The target is Activator of Hsp90 ATPase homologue 1/2-like C-terminal domain-containing protein.

Target sequence: MSTQALPDIRKTILVHAPLQKVWEAVSTPEGLAAWFMPGNLQPVAGHEFILEAGPFGQSPCKVLEVEPEKRLSFAWGKDWTLTFELVQQGDQVEFTLIHSGWTAEQLTEFGEPHELVRGRMDGGWSGIVKKLSAFLEG

Starting minibinder, the first template: SFVEEQLEFLDILLERLKDRASKDVVSQVADLINEIKSMYKNGEDPDDVGTEGLILILNMVKFLQSQ

Modelled complex:
Amino acid sequence: MSTQALPDIRKTILVHAPLQKVWEAVSTPEGLAAWFMPGNLQPVAGHEFILEAGPFGQSPCKVLEVEPEKRLSFAWGKDWTLTFELVQQGDQVEFTLIHSGWTAEQLTEFGEPHELVRGRMDGGWSGIVKKLSAFLEG
Amino acid sequence: SFVEEQLEFLDILLERLKDRASKDVVSQVADLINEIKSMYKNGEDPDDVGTEGLILILNMVKFLQSQ
């Protein structure tokens, strides 16, 4: 059996906010800082930027895809991709966060099982998308 | 609870960090972990505690992978 990568983490919520406001929250430095991480993101394909990682300094990123008010994705380091998708659903926006780049190896380079690491992050992403919703709706 | 599992995982990651990061970075991360634990102990919103916990987990994991 070939070793396959672990499935992406996907979190979908409905947000009671205008599409443009949801887009601004996920595609600008001011927006990201309110619910995720400070940095200098610009929504331009190929734009290299940083996320501020506290004691670890600056975490390098690169914008991959931009479709205004629909989709933004960026590489986060070598392995991870974070993707935001927006779909207008009546008077709400369906927001999906996708964290991809999970390996199928049993242990990480730091000795923890990949399944455990992914499981802890999966639960944590649920909290973060709720914070985005609270920011936009409150 | 999910938050308690995150707090336990933060401690696990801190142990891994001790061999891979400067003492100053380790000390700052330990302080952040204690701050998140204090938020939990003080009854702050579990979503806020969980968000702070995950962001620190993501940053620690990213750092450990880059070493």

All structures and binding effects are computational predictions rather than measurements.

Changing Val25 to Ile, in helix 2 of the binder, leaves predicted affinity about the same. Both side chains rest against target Phe56, and the extra carbon finds no new partner. The template keeps valine.

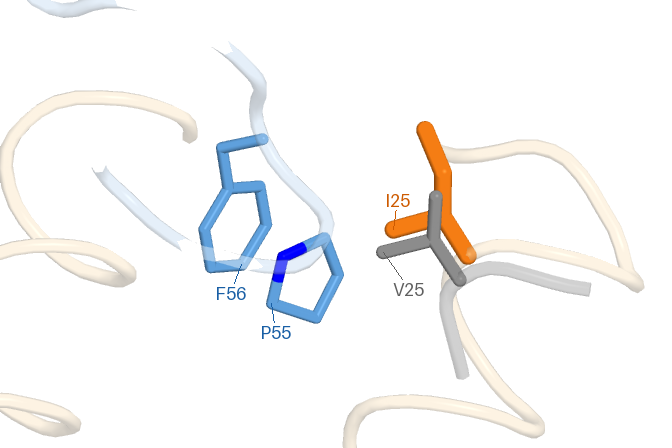
Val25 to Ile, with the old side chain in gray, the new one in orange, and target Pro55 and Phe56 in blue. These views use one predicted model apiece and draw its polar contacts as dashes; only those that persist from model to model count as bonds in the text.

Phe2 to Tyr, in binder helix 1, is computed to be neutral and is not adopted. Phenylalanine lies over Gly123 and Gly124 of a target helix, whereas tyrosine meets only Gly123. The salt bridge from binder Glu52 to target Lys131 also disappears, at no evident cost.

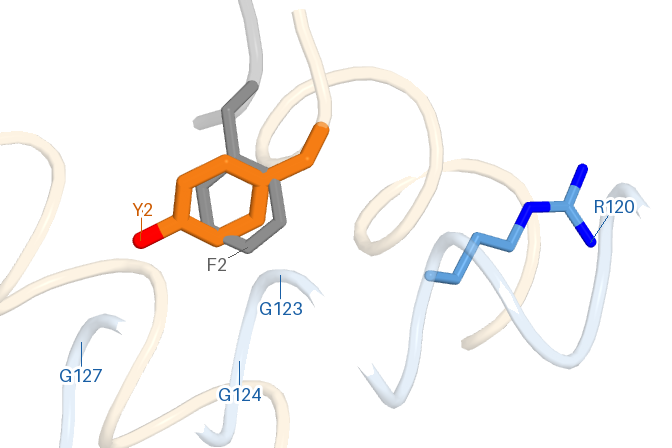
Phe2 to Tyr beside target Gly123 and Gly124.

A variant combining Phe2 to Ile and Arg16 to Asp, both in helix 1, is level with the template by the score. Isoleucine retains contact with target Gly123. Aspartate loses arginine's hydrogen bond to the backbone of target Phe110 and only grazes that residue. Both positions appear tolerant, and the template stands.

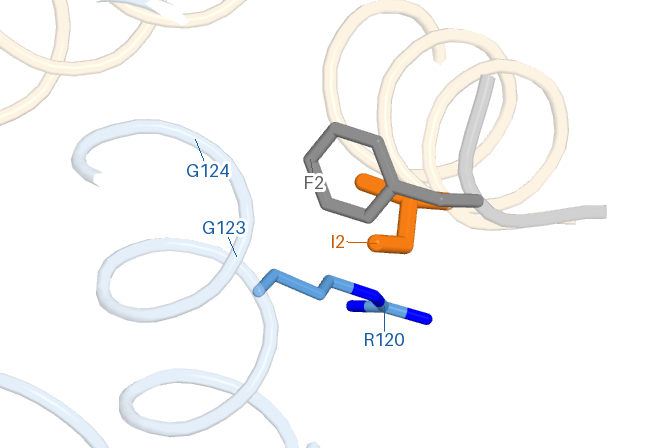
Phe2 to Ile near target Arg120, Gly123 and Gly124.

With Arg16 to Lys and, in helix 3, Asn59 to Gln, predicted affinity is essentially unchanged. Lysine preserves the hydrogen bond to target Phe110, while glutamine adds target Met37 to asparagine's contacts with Ala53 and Phe56. Binder Leu58 gains target Phe36, but binder Glu52 loses its salt bridge. The pair is not carried forward.

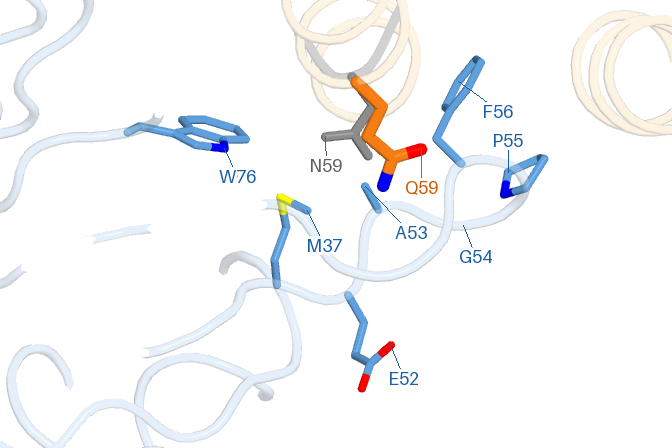
Asn59 to Gln among target Met37, Ala53 and Phe56.

Leu58 to His, in helix 3, is computed to be strongly unfavorable. Leucine sits among target Trp76, Trp80 and Trp125. Histidine keeps these neighbors and adds Met121, but its polar ring probably suits this hydrophobic pocket poorly. Binder Phe2, Thr51 and Glu52 also lose interactions, and the template retains leucine.

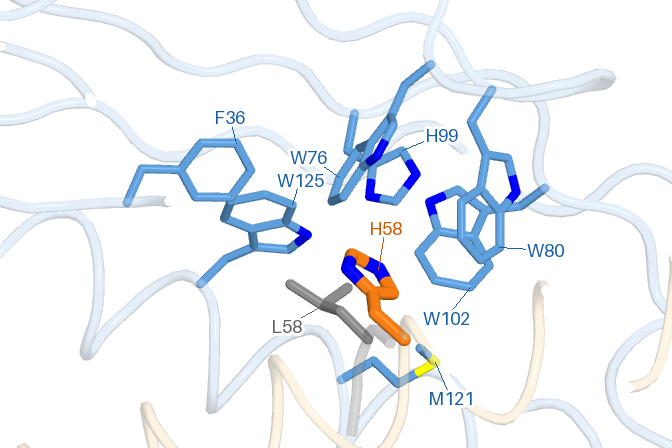
Leu58 to His among target Trp76, Trp80, Met121 and Trp125.

Changing Leu58 to Val and Phe63 to Val, both in helix 3, gives much lower predicted affinity. Val58 no longer reaches target Trp125, and Val63 offers target Phe56 a small branched group in place of a ring. Reduced hydrophobic burial plausibly outweighs new hydrogen bonds from binder Arg16 and Lys62, although the two changes cannot be judged separately. Neither is kept.

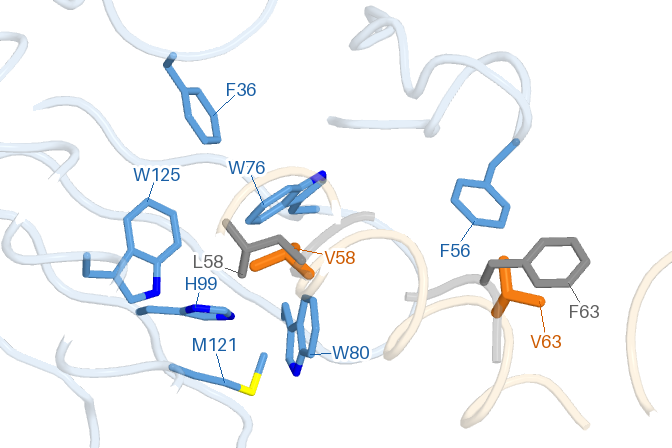
Leu58 to Val and Phe63 to Val with target Phe56, Trp76, Trp80 and Trp125.

The variant pairing Arg16 to Ala with Leu56 to Ile, in helix 3, is inferior by the score and is set aside. Alanine gives up the hydrogen bond and most contact with target Phe110, position 56 loses its marginal contact with target Phe56, and binder Glu52 loses its salt bridge. Similar losses at positions 16 and 52 are tolerated in earlier variants, so the contacts do not clearly explain this result.

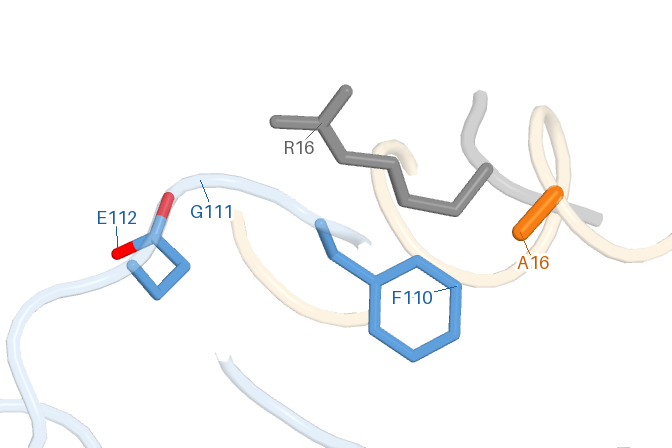
Arg16 to Ala beside target Phe110, Gly111 and Glu112.

Val29 to Phe in helix 2, together with Thr51 to Glu in helix 3, is computed to be highly unfavorable. In the template, Val29 nestles against target Pro55 and Phe56, while Thr51 touches target Ile128 and hydrogen bonds to the backbone of Gly127. The variant cannot be placed reliably on the target and is dropped. Added bulk or charge may be responsible.

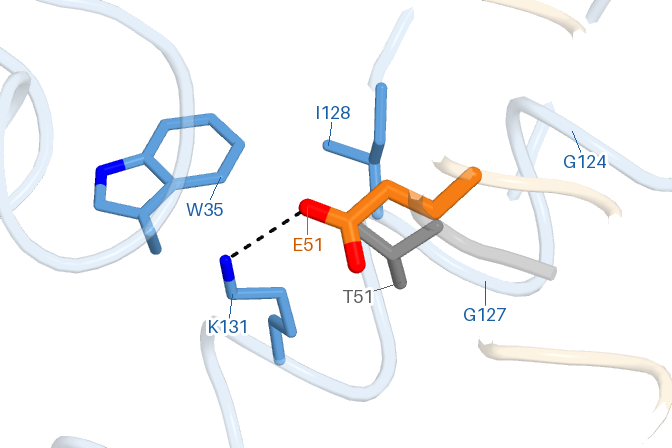
Thr51 to Glu near target Gly127, Ile128 and Lys131.

When Val29 to Phe is paired with Phe63 to Tyr, predicted affinity is far lower than the template's. Both rings touch target Phe56, but binder positions 28 and 29 lose target Pro55, and binder Leu17 loses Phe56. Since both Phe29 variants fare badly, crowding there is plausible, though neither isolates it. The template is unchanged.

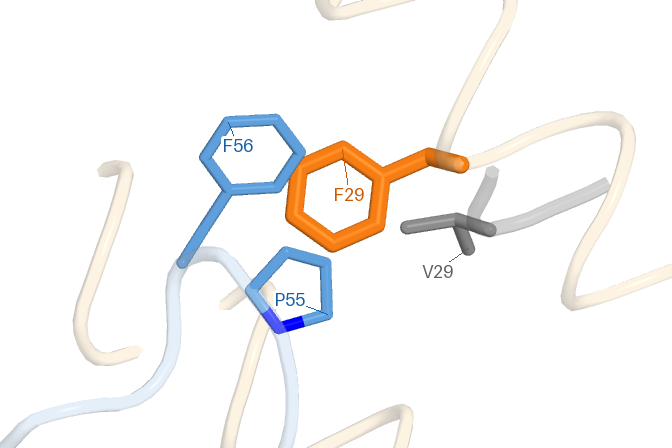
Val29 to Phe beside target Pro55 and Phe56.

Leu58 to Lys is greatly inferior by the score. No dependable binding arrangement emerges to compare with leucine's seat among the target tryptophans, but burying a charge there would probably be costly. Together with histidine and valine, this suggests a need for a nonpolar side chain that fills the pocket. Leucine stays.

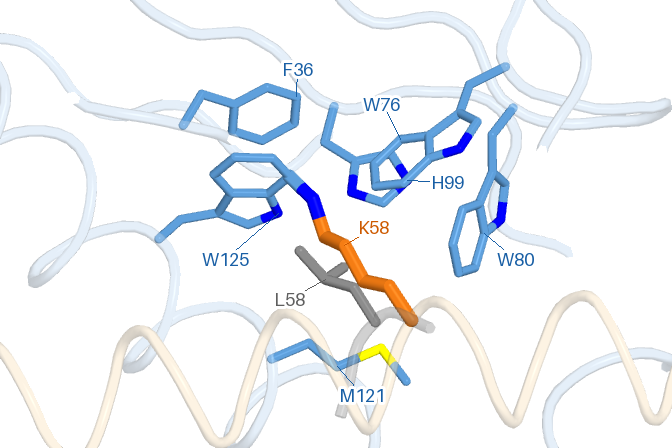
Leu58 to Lys with target Trp76, Trp80 and Trp125.

For Thr51 to Ala, predicted affinity is higher. Alanine forfeits the hydrogen bond to target Gly127 but lies directly against that residue and Ile128, which binder Ile55 now also reaches. A small side chain may let the helices fit more closely, consistent with the poor showing of the variant containing Glu51. This variant becomes the template.

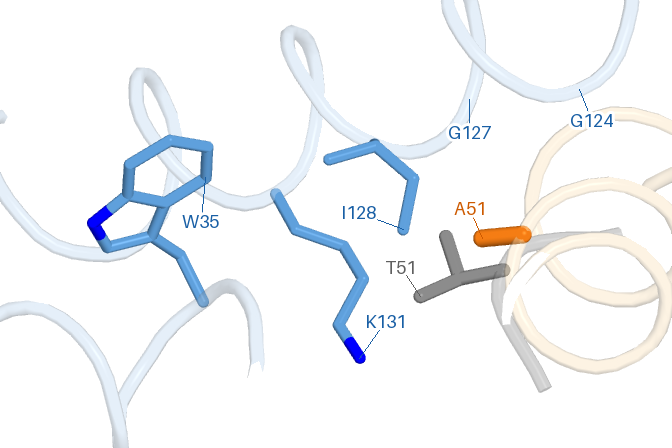
Thr51 to Ala near target Gly127, Ile128 and Lys131.

Phe9 to Tyr, in helix 1, makes no appreciable difference to the score. The ring stays against target Arg120 but loses Val117, and the hydroxyl gains no hydrogen bond to the target. Phenylalanine is retained.

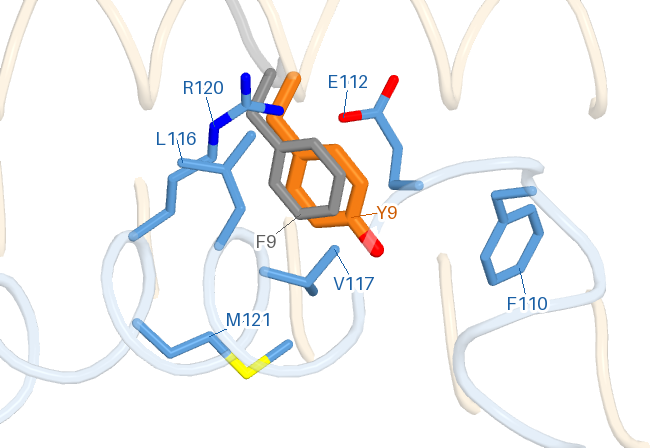
Phe9 to Tyr beside target Val117 and Arg120.

Asn59 to Gln, now made alone, is computed to be favorable and enters the template. The longer amide again reaches target Met37 while keeping Ala53 and Phe56, and binder Leu58 again gains target Phe36. Fuller packing probably helps. The earlier neutral variant carries Lys16 and Thr51 and loses the Glu52 salt bridge, any of which might mask the benefit.

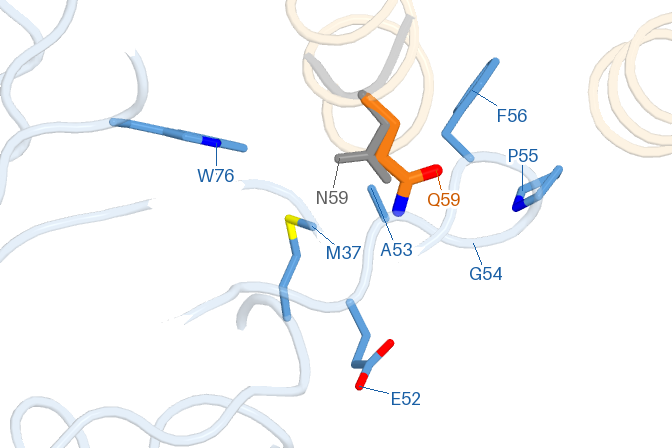
Asn59 to Gln with target Met37, Ala53 and Phe56.

Leu17 to Met in helix 1, combined with Ile57 to Met in helix 3, is superior by the score. Met17 maintains contact with target Phe56, Met57 extends beyond target Met121 to Arg120 as well, and binder Phe9 gains target Glu112. Flexible, unbranched side chains may follow these surfaces better, but neither change can be credited alone. Both join the template.

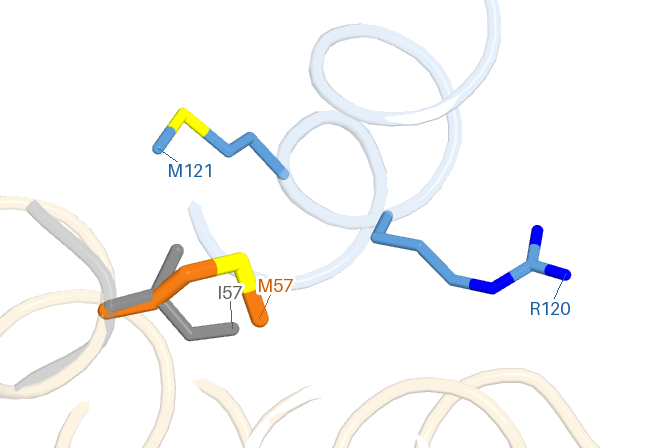
Ile57 to Met beside target Arg120 and Met121.

On this template, Arg16 to Lys leaves predicted affinity much as it is. Lysine preserves the salt bridge that arginine now makes with target Glu112 and adds a hydrogen bond to the backbone of Phe110. The addition brings no evident benefit, so arginine remains.

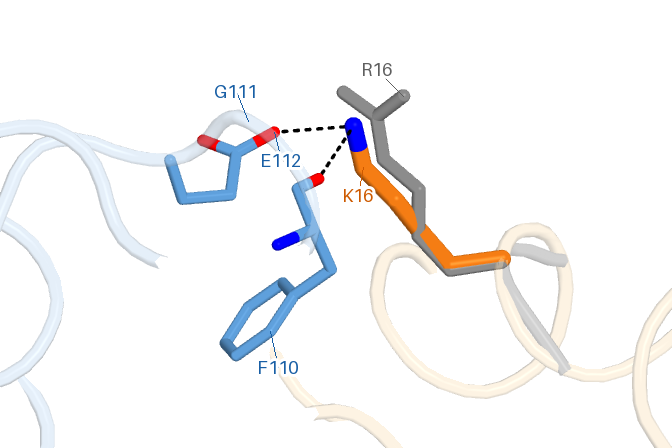
Arg16 to Lys near target Phe110 and Glu112.

Phe9 to Leu with Gln65 to Arg, near the end of helix 3, is computed to be unfavorable. Leucine keeps target Val117 and Arg120 but loses Glu112 and Leu116. Arginine trades glutamine's hydrogen bond to target Asp79 and contact with Phe110 for salt bridges to Asp79 and Glu109. These charge pairs may not repay the lost packing, though the changes are not separated. Neither is adopted.

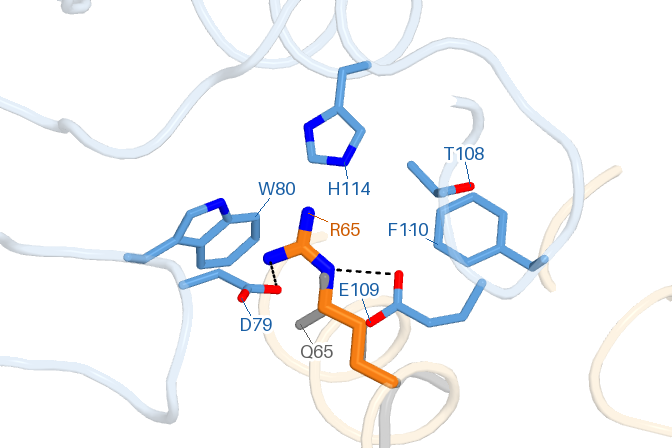
Gln65 to Arg among target Asp79, Glu109 and Phe110.

Met57 to Trp lowers predicted affinity sharply. The indole keeps target Met121 and reaches Leu107 and Val117, but leaves Arg120, which also loses its salt bridge with binder Glu5. The ring, much bulkier than methionine or isoleucine, probably disturbs the neighboring fit. The template keeps methionine.

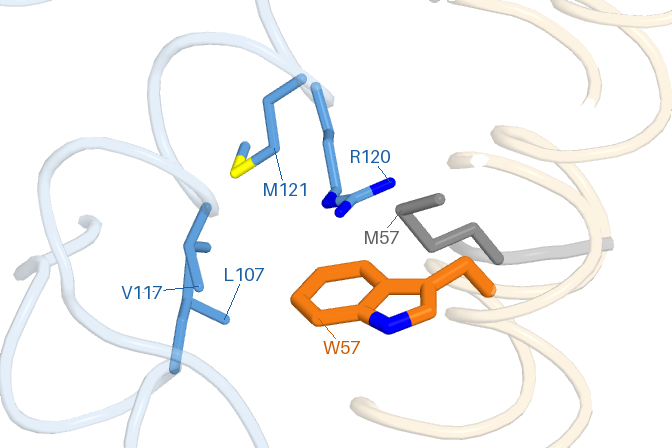
Met57 to Trp among target Leu107, Val117, Arg120 and Met121.

A variant with Val61 to Ile and Leu64 to Asp, both in helix 3, is inferior by the score and is not retained. Isoleucine keeps target Trp80 and Met121 and adds Thr108, Glu112 and Val117, whereas aspartate abandons leucine's contact with target Phe110. Binder Arg20 also loses Phe110, and binder Glu5 its salt bridge. Uncovering Phe110 is a plausible cause, but the individual effects are unresolved.

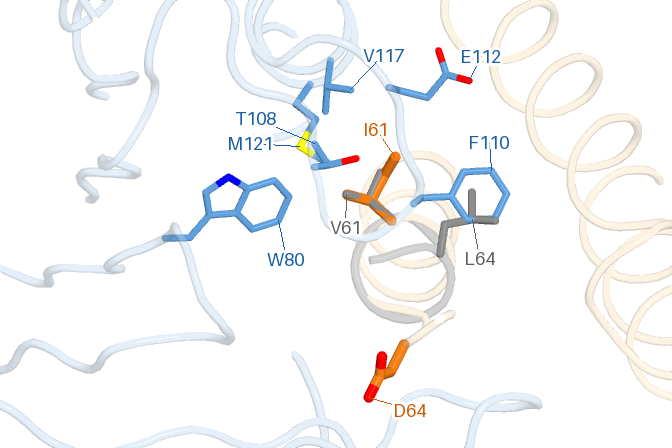
Val61 to Ile and Leu64 to Asp with target Trp80, Phe110 and Met121.

The best design overall carries Leu17 to Met, Thr51 to Ala, Ile57 to Met and Asn59 to Gln. Its predicted affinity is far higher than that of the starting design, and its interface is modelled with confidence.

Final sequence: SFVEEQLEFLDILLERMKDRASKDVVSQVADLINEIKSMYKNGEDPDDVGAEGLILMLQMVKFLQSQ

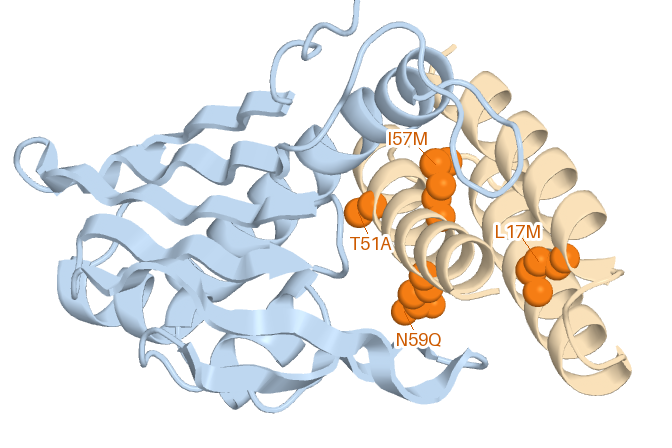
The final complex, with the target in pale blue, the binder in pale orange, and side chains that differ from the start as orange spheres.

The predictions favor a largely hydrophobic interface centered on binder helix 3. Leu58 fills the pocket of target Trp76, Trp80 and Trp125, flanked by nonpolar binder Leu54, Ile55 and Val61. Position 51 favors a small alanine against target Gly127 and Ile128, and position 59 a glutamine long enough to reach target Met37. Methionines at 17 and 57 are favored as a pair. Paired changes suggest, less directly, keeping compact Val29 and aromatic Phe63 against target Phe56, an aromatic ring at position 9 near target Arg120, and Leu64 against target Phe110. Binder positions 2 and 25 tolerate the changes tried, and position 16 accepts lysine.

The predictions disfavor polar, charged or undersized residues at 58, tryptophan at 57, and probably bulk at 29 and negative charge at 51 or 64. Extra hydrogen bonds and salt bridges at the rim appear to be no substitute for closely fitting nonpolar contact.